# Reading substitutions in a minibinder against magnesium-dependent phosphatase-1

The surface this binder covers on magnesium-dependent phosphatase-1 from Thermofilaceae is built largely from loops. A tryptophan and a histidine-proline-phenylalanine stretch offer nonpolar contact, with charged and polar side chains around them.

Target sequence: MKLLILDLDRTLWSHPDISSTSPPYRRVSEDAVTDSHGNTIRLNPCARELLALAKSKGLLLAVASWNNPEQALAALEALGLKEYFDLIVVEPHPFKEEMIKRILASLELAPEDAIFVDDNTAICERVKNALQGLRVLNVGSDVRDLCDVKALLEQKQL

Starting binder, 66 residues: QVSIDELQDLFIEIFEKIKEQGEDAEFDEEKIKKMGLSKEDFIEIVKEAYKSGKSAQDLYREKKNQ

Modelled complex:
């Protein structure tokens, strides 16, 4: 495996819809920021540890997100996570398979080189059908959370 | 009154149908009616999402609130 591709809402952070929040974001703890209206955006367990582990193993990291780019990028930056990612794709449509195809092409990788992690079952099924050989981990089904993804990576079961 | 999950599921279906069938796409009329907007409103939301870079969920909320 050479590439880990992550969703944001309900995957990297617990907030279900970053686009509904309003920058600027202010850091309130190691793993949390608040928006201009006091809404909290908090990283899911093991999120930061997973990114650090992936980088320590020499993996490429990417985002594929159905959101407003402004909010998603600003939240990643405020959490100090933007620099972990080699490519960040945030677009206002749900076609993650199109985003992932572009990520793979940009990095000169095949679907077999990558793992995609997302909480949305319908999106996961569409991505599986469109990209044969891509491994897809549906959070809440295939794995419980990012701590399980981290454990699989530690054990080289990905 | 509509959860983010219900909204996302509807918009996934709407985006798919518009991609396949264009502006003549046929949607579940009862689902659309429960959301409080017309078929034409949802087609406009998808078009505006692509043009503006705003999420469909934000655009839906804007139309609901005028």
């Amino acid at each position: 495996m050479k590439l880990l591709i992550l969703d944001l809402d309900r995957t990297l952070w617990s907030h279900p819809d970053i686009s509904s929040t309003s920058p600027p974001y202010r850091r309130v703890s190691e793993d949390a920021v608040t928006d201009s209206h006091g809404n909290t955006i908090r990283l899911n367990p093991c999120a930061r540890e997973l990114l650090a582990l992936a980088k320590s193993k020499g993996l490429l990291l990417a985002v594929a997100s159905w959101n407003n780019p402004e909010q998603a990028l600003a939240a990643l930056e405020a959490l100090g996570l933007k620099e972990y990612f080699d490519l960040i794709v945030v677009e206002p449509h749900p076609f993650k398979e199109e985003m992932i195809k572009r990520i793979l092409a940009s990095l000169e990788l095949a679907p077999e080189d990558a793992i995609f992690v997302d909480d949305n079952t319908a999106i996961c099924e569409r991505v599986k059908n469109a990209l044969q050989g891509l491994r897809v981990l549906n959070v809440g089904s295939d794995v419980r959370d990012l701590c399980d993804v981290k454990a699989l990576l530690e054990q080289k079961q990905l | 009154q509509v959860s983010i999950d219900e909204l996302q599921d509807l918009f996934i279906e709407i985006f798919e149908k518009i991609k396949e069938q264009g502006e003549d796409a046929e949607f579940d009329e009862e689902k659309i009616k429960k959301m409080g907007l017309s078929k034409e409103d949802f087609i406009e939301i998808v078009k505006e999402a692509y043009k503006s870079g705003k999420s469909a969920q934000d655009l839906y909320r804007e139309k609901k609130n005028q």

Nothing here has been assayed: all structures and effects on binding are model predictions. Each step alters the best design so far, called the reference, and substitutions always refer to the binder.

## 1. F15G, K54N, S55F

F15, in helix 1, rests on target H93, P94 and F95. In the binder's loop, K54 grazes target N68 and P92, and S55 hydrogen-bonds to N68 through the backbone.

Predicted binding deteriorates sharply, so the starting design stays the reference. No reliable pose emerges. Glycine removes a broad aromatic contact and favors helices poorly, though the loop substitutions may contribute too.

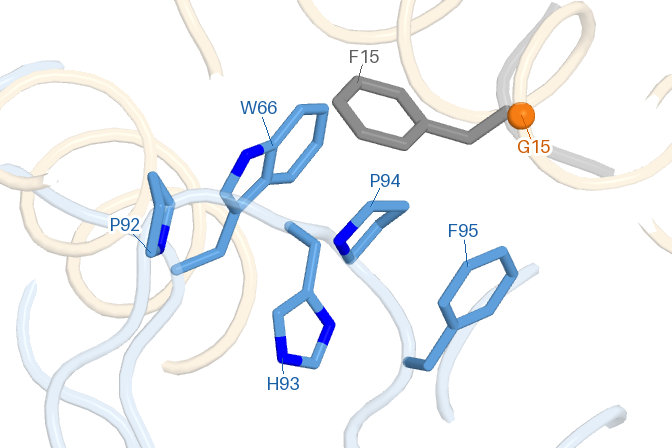
F15G overlaid on the reference pose near target H93, P94 and F95, with the old side chain gray, the new one orange and target residues blue. Here and below, any dashes link polar atoms that lie close in one sampled model; the description keeps to bonds found in a majority of the models.

## 2. I12P, Y50F

I12, in helix 1, sits against target W66, P94 and I123, while Y50, in helix 3, leans on target H93.

The model judges this variant a far worse binder, and it is dropped. Its placement is uncertain. Proline lacks the backbone NH a helix needs, making it a likelier culprit than the loss of Y50's hydroxyl.

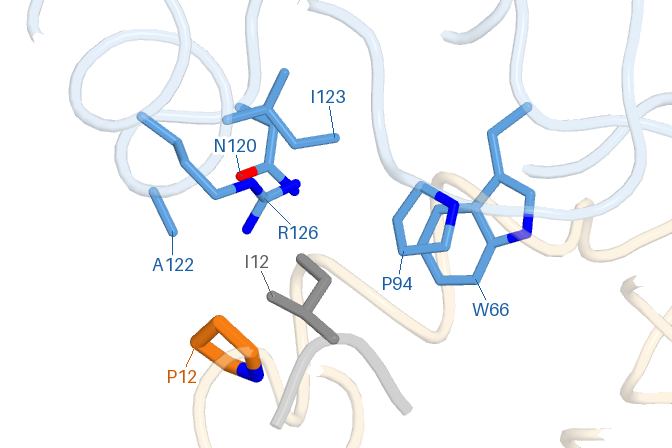
I12P overlaid on the reference pose near target W66, P94 and I123.

## 3. I12E, F15L

I12 and F15, a helical turn apart, together cover target W66, H93, P94, F95 and I123.

Carrying this pair, the binder is predicted to be severely impaired, so neither is kept. The model cannot dock it convincingly. Glutamate probably pays to bring a charge against nonpolar groups, while leucine offers less surface than phenylalanine.

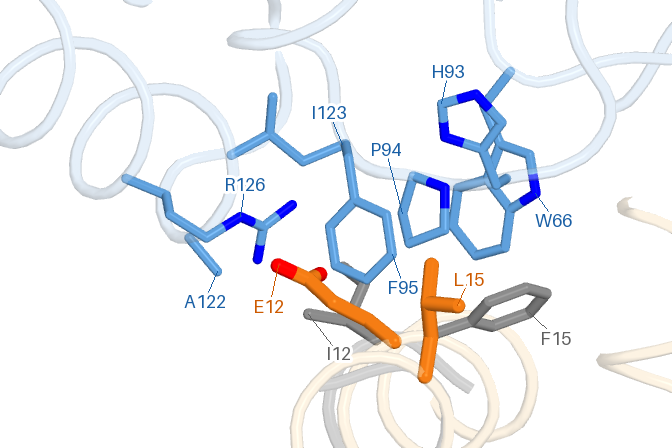
I12E and F15L overlaid on the reference pose near target W66, P94 and F95.

## 4. D5W, I12W, Q57Y

D5, in helix 1, forms a salt bridge with target R10. I12 and helix 4's Q57 both touch target W66.

Computed affinity is much lower, and the reference stands. With no dependable pose, I can only suggest that the larger rings crowd W66 while D5W gives up a charge pair.

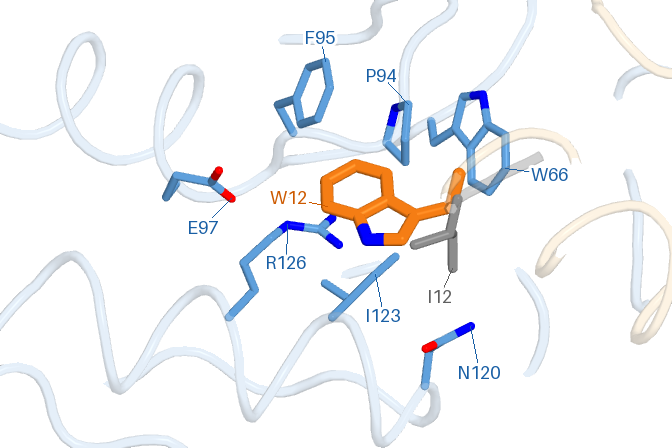
I12W overlaid on the reference pose near target W66, P94 and I123.

## 5. D5E, Q8N, F11L

All three sit in helix 1, where D5 pairs with target R10, and Q8 and F11 lie against target W66.

Modelled binding is far weaker, and the set is discarded. The complex has no clear arrangement. These substitutions preserve chemical character but change reach, and shrinking both residues beside W66 may leave it poorly covered.

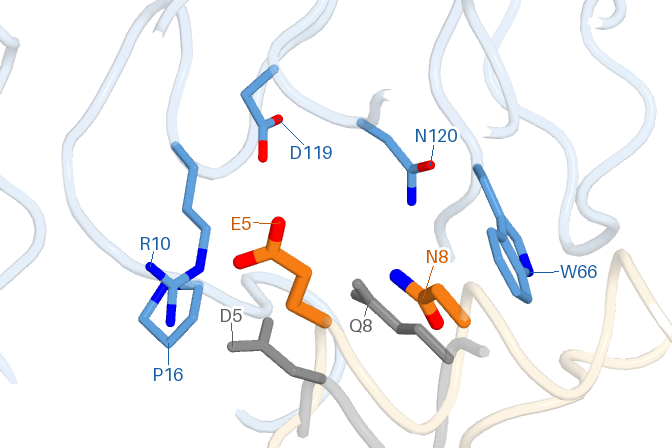
Q8N and D5E near target R10, W66 and N120.

## 6. I4L, R61K

I4, early in helix 1, contacts target P16 and D17. R61, in helix 4, forms a salt bridge with that same D17 and touches target S20.

The prediction is a much poorer binder, so the reference holds. L4 retains only P16, and K61 keeps the salt bridge but loses S20. Thinner coverage here may matter, though these modest losses hardly explain so large a drop.

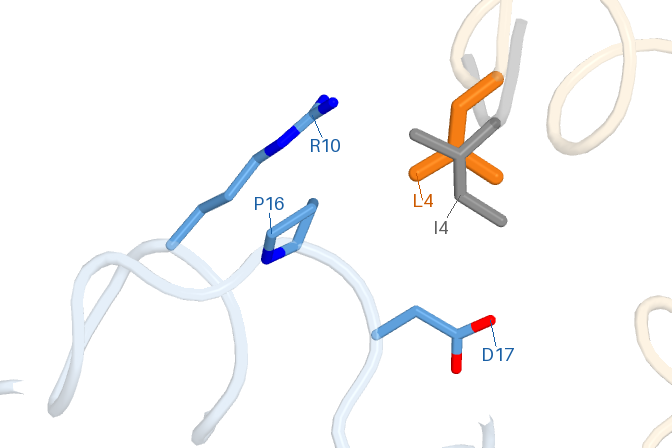
I4L near target R10, P16 and D17.

## 7. Q8R, E16R, A49L

Q8 touches target W66, and E16, further along helix 1, forms a salt bridge with target R126. A49, in helix 3, just reaches target P92.

Predicted binding falls steeply, and nothing carries forward. No trustworthy pose is found. Placing arginine opposite R126 plausibly turns attraction into repulsion, and the other two substitutions add bulk that may not fit.

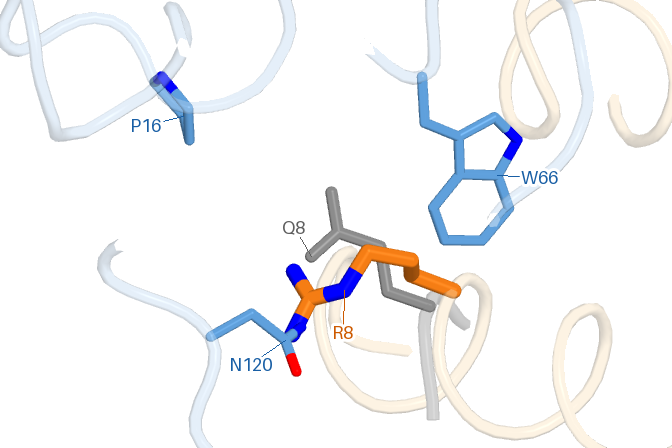
Q8R overlaid on the reference pose near target P16, W66 and N120.

## 8. I4F, A49S

I4 lies on target P16 and D17, while A49 makes only glancing contact with target P92.

The model rates binding better, and this variant becomes the reference. F4 keeps both partners, S49 hydrogen-bonds to the backbone of P92, and binder Q8 gains a hydrogen bond to target N120. A flat ring suits a proline surface and serine adds a donor with little bulk, so either could be responsible.

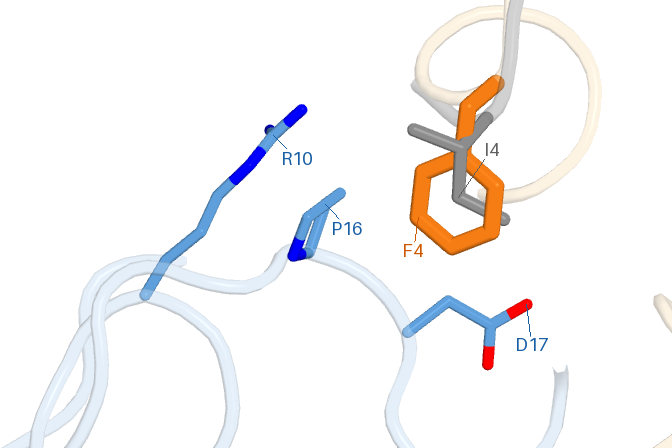
I4F near target R10, P16 and D17.

## 9. F15V, Y50R

F15 covers target H93, P94 and F95, and Y50 also meets H93.

With both replaced, the binder is expected to be greatly impaired, and the reference stays. The model settles on no pose. Removing both rings probably uncovers this target loop, since valine is short and arginine is flexible and charged.

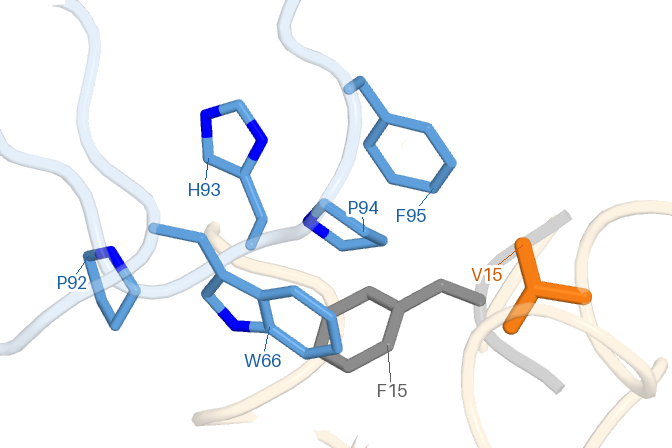
F15V near target H93, P94 and F95.

## 10. F15Y, S49G

F15 rests on target H93 through F95, and S49 bonds to the backbone of target P92.

Predicted affinity is far lower, so the pair is rejected. Y15 keeps the ring contacts and hydrogen-bonds to the P92 backbone itself, while G49 scarcely reaches P92. The new bond may be a poor substitute for serine's, and glycine may also loosen helix 3.

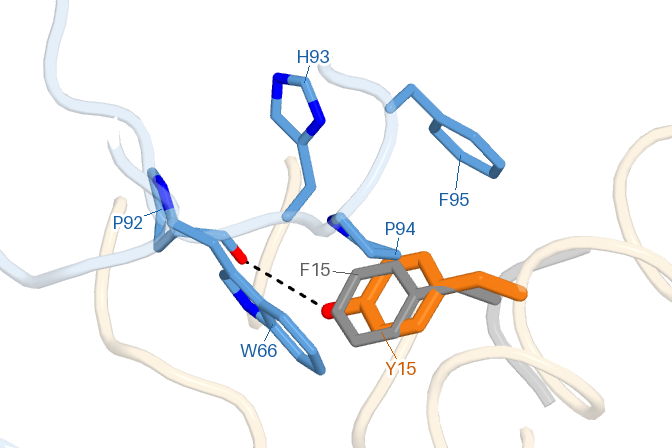
F15Y near target P92, H93, P94 and F95.

## 11. S55T, D58Q, K64M

In the current reference, loop residue S55 only brushes target S19 and N68, and D58 only brushes target S19 and S20. K64, in helix 4 like D58, has no persistent target contact.

Computed binding is much stronger, and all three enter the reference. T55 sits against target N67 and N68. Q58 contacts S19 and N68, hydrogen-bonding to the former's backbone and to the latter, while M64 still has no steady partner. Threonine's extra methyl and glutamine's longer, neutral amide probably fit this polar edge more closely.

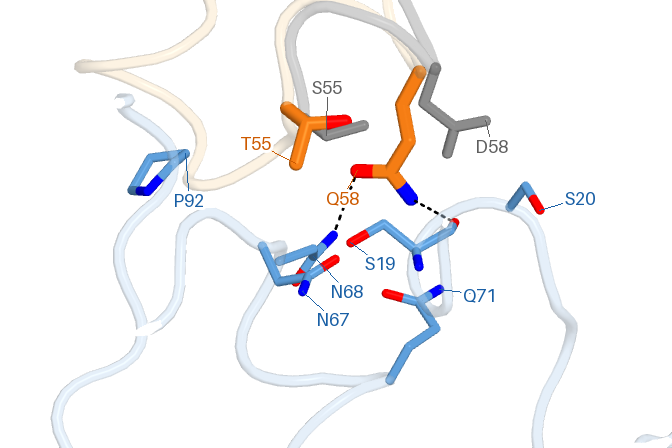
D58Q and S55T near target S19, N67 and N68.

## 12. F4Y, D5P, F15L

Along helix 1, F4 touches target P16 and D17, D5 pairs with target R10, and F15 covers target H93 through F95.

This is predicted to be a far poorer binder and is set aside. Y4 adds a hydrogen bond to the P16 backbone, but P5 loses the salt bridge and L15 loses H93. Binder T55 also trades target N68 for P92. The losses apparently outweigh the added bond.

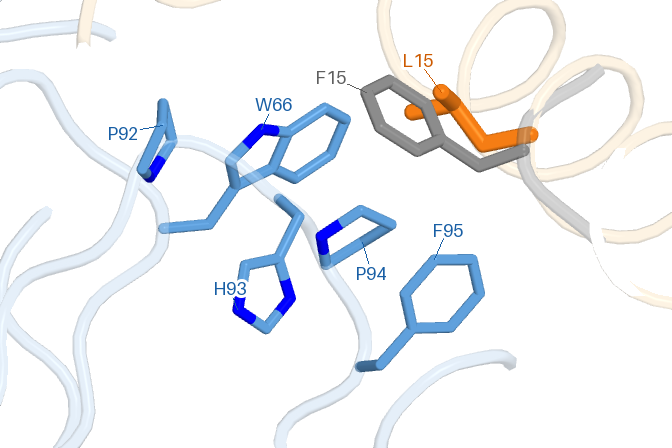
F15L near target H93, P94 and F95.

## 13. F4M, G53A, K54E

F4 lies on target P16 and D17. In the binder's loop, G53 skims target N67, N68, P69 and P92, and K54 skims N68 and P92.

Modelled binding deteriorates badly, leaving the reference in place. No credible pose results. The loop may need glycine's small size or backbone freedom, but the charge reversal and the lost ring prevent a firm assignment.

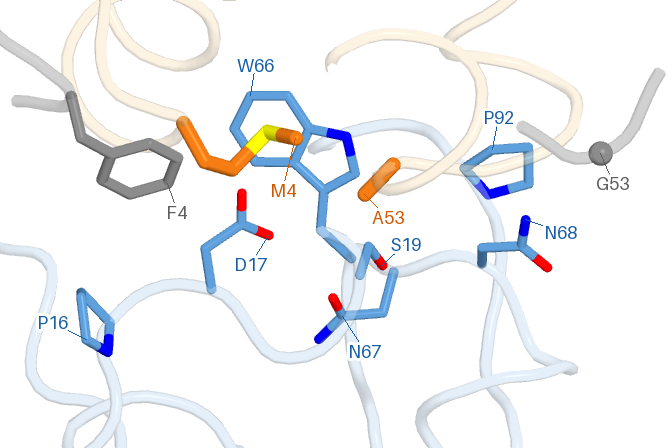
F4M and G53A overlaid on the reference pose near target P16, D17, N67 and N68.

## 14. F4L, K19Y

F4 contacts target P16 and D17. K19, in helix 1, lies along target F95 and forms a salt bridge with target E98.

The model judges binding about equivalent, and the reference is retained. L4 keeps both partners and Y19 keeps F95, but the salt bridge disappears, as does binder Q8's bond to target N120. Neither seems indispensable, unless tyrosine's ring compensates. Leucine can evidently serve at position 4 here, which cautions against blaming it alone in step 6.

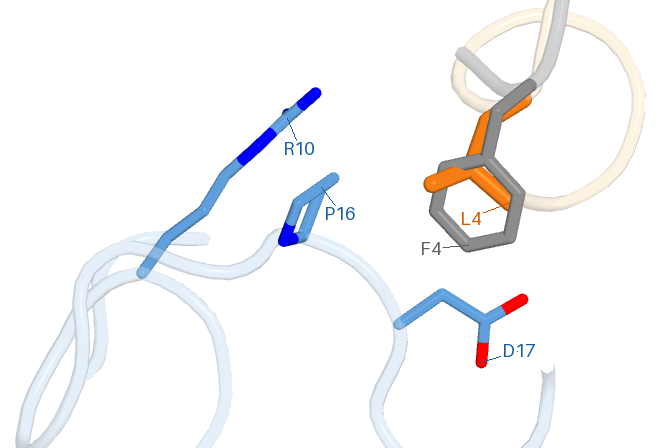
F4L near target R10, P16 and D17.

## 15. F42A, Q57M, N65A

Q57 touches target W66. Neither F42, in helix 3, nor N65, at the end of helix 4, makes lasting target contact.

Carrying these, the binder is predicted to improve, and it becomes the reference. M57 still meets W66, and neither alanine gains a partner. Methionine's nonpolar chain may suit the indole better than an amide does, but the unchanged contacts leave the cause open.

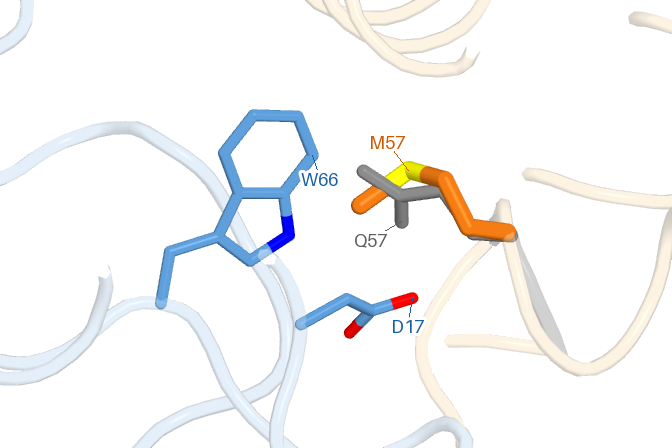
Q57M near target D17 and W66.

## 16. I12T, F15P, K19L

I12 now rests on target W66, F15 on target H93 through F95, and K19 on F95 while pairing with target E98.

Expected affinity is much lower, so these are not adopted. T12 barely reaches W66 and P94, P15 loses H93, and L19 keeps only F95. Binder Y50 also leaves H93, and T55 swaps target N68 for P92. Smaller side chains and a proline within helix 1 probably unsettle the whole fit.

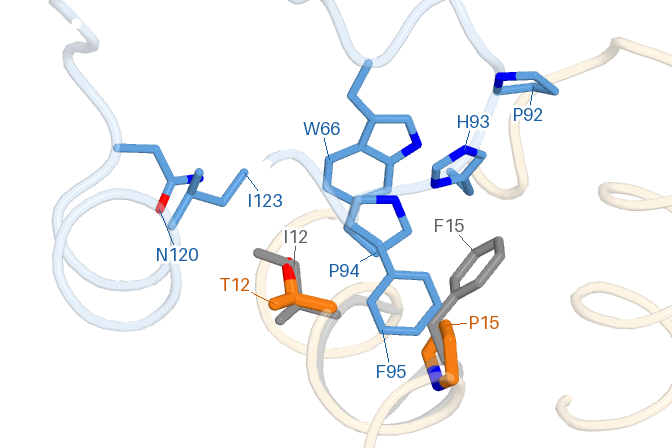
F15P and I12T near target W66, H93, P94 and F95.

## 17. F4K, K54Y

F4 sits on target P16 and D17, while K54 lightly touches target N68 and P92.

Predicted binding is lower, and the reference is unchanged. K4 forms a salt bridge with target D9, hydrogen-bonds to the P16 backbone and touches D17, but no longer packs against P16. Y54 remains marginal. The polar gains may not repay the cost of desolvating lysine and losing nonpolar contact.

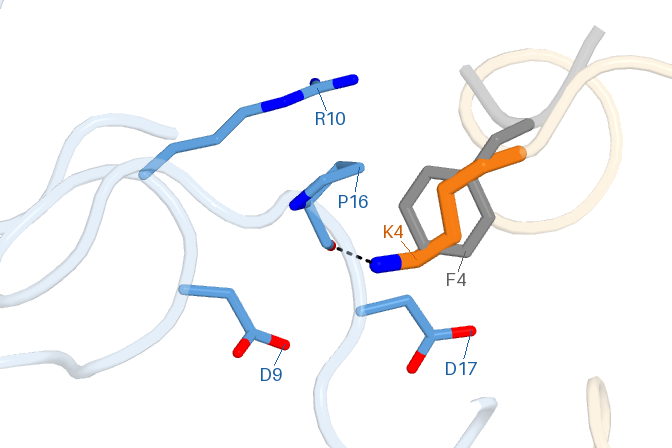
F4K near target D9, P16 and D17.

## 18. E20Q, S49D, K54G

E20, in helix 1, grazes target R126. S49 bonds to the backbone of target P92, and K54 skims target N68 and P92.

The forecast is a much weaker binder, which is discarded. Its pose is unresolved. Charged aspartate cannot donate a hydrogen bond to a backbone carbonyl as serine can, making S49D a reasonable suspect among the three.

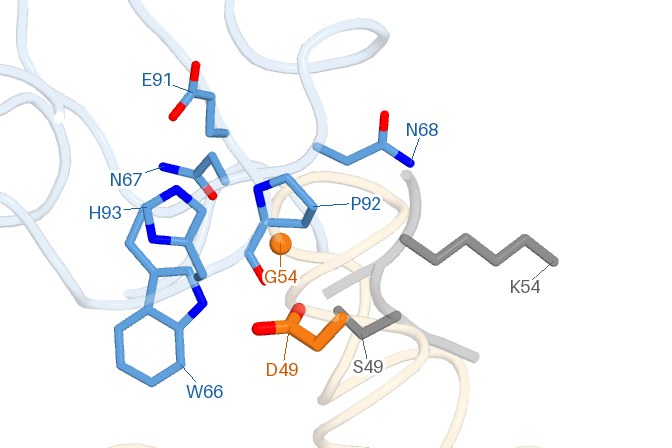
K54G and S49D overlaid on the reference pose near target N68, E91 and P92.

## 19. F15Y, E20K, Y50M

F15 covers target H93 through F95, E20 just reaches target R126, and Y50 leans on H93.

Computed binding deteriorates, so the reference stays. Y15 keeps its partners and adds target W66 and a bond to the target's P92 backbone, while binder S49 loses its own bond there. T55 gains P92, K20 has no steady contact, and M50 barely meets H93. Tyrosine may compete with S49, and weaker coverage of H93 could add to the cost.

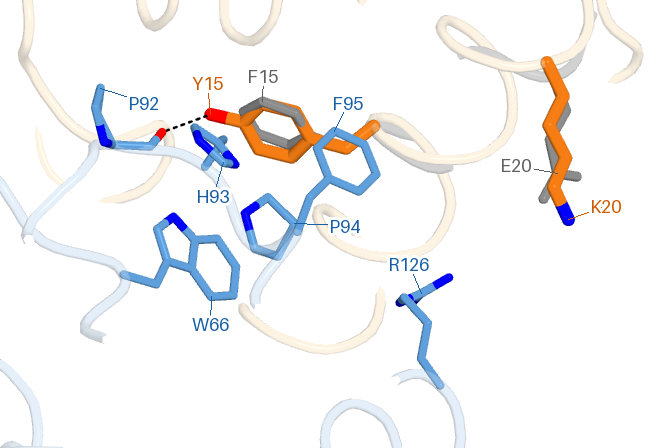
F15Y and E20K near target P92, H93, F95 and R126.

## The final design and what this target wants

The best design comes from step 15 and carries I4F, F42A, A49S, S55T, Q57M, D58Q, K64M and N65A. It is predicted to bind far better than the start, with a confidently modelled interface.

Final sequence: QVSFDELQDLFIEIFEKIKEQGEDAEFDEEKIKKMGLSKEDAIEIVKESYKSGKTAMQLYREKMAQ

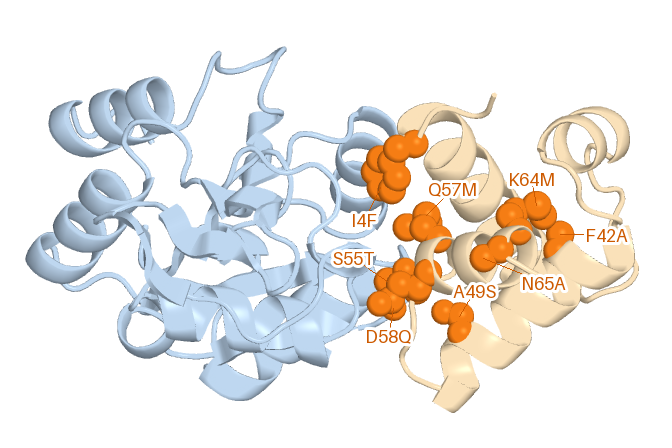
The final complex, with the target pale blue, the binder pale orange and side chains that differ from the start as orange spheres.

The predictions favor a nonpolar center: binder I12 and M57 on target W66, supported by Q8, and aromatic F15 and Y50 on the target's H93 to F95 loop. Every variant replacing I12, F15 or Y50 fares worse, although each carries other substitutions too. Binder position 4 seems to prefer a hydrophobic side chain over target P16, with phenylalanine or, in one setting, leucine.

Around that center, the models favor neutral polar groups of suitable reach: binder S49 for the target's P92 backbone, T55 beside target N67 and N68, and Q58 spanning target S19 and N68. Binder D5, E16 and R61 supply opposite charges to target R10, R126 and D17, respectively, while the pairing of binder K19 with target E98 looks more negotiable.

The predictions argue against prolines in helix 1, charge or much greater bulk at binder position 12, smaller side chains at 15, and giving up nonpolar coverage or an existing hydrogen bond just to gain a new polar contact.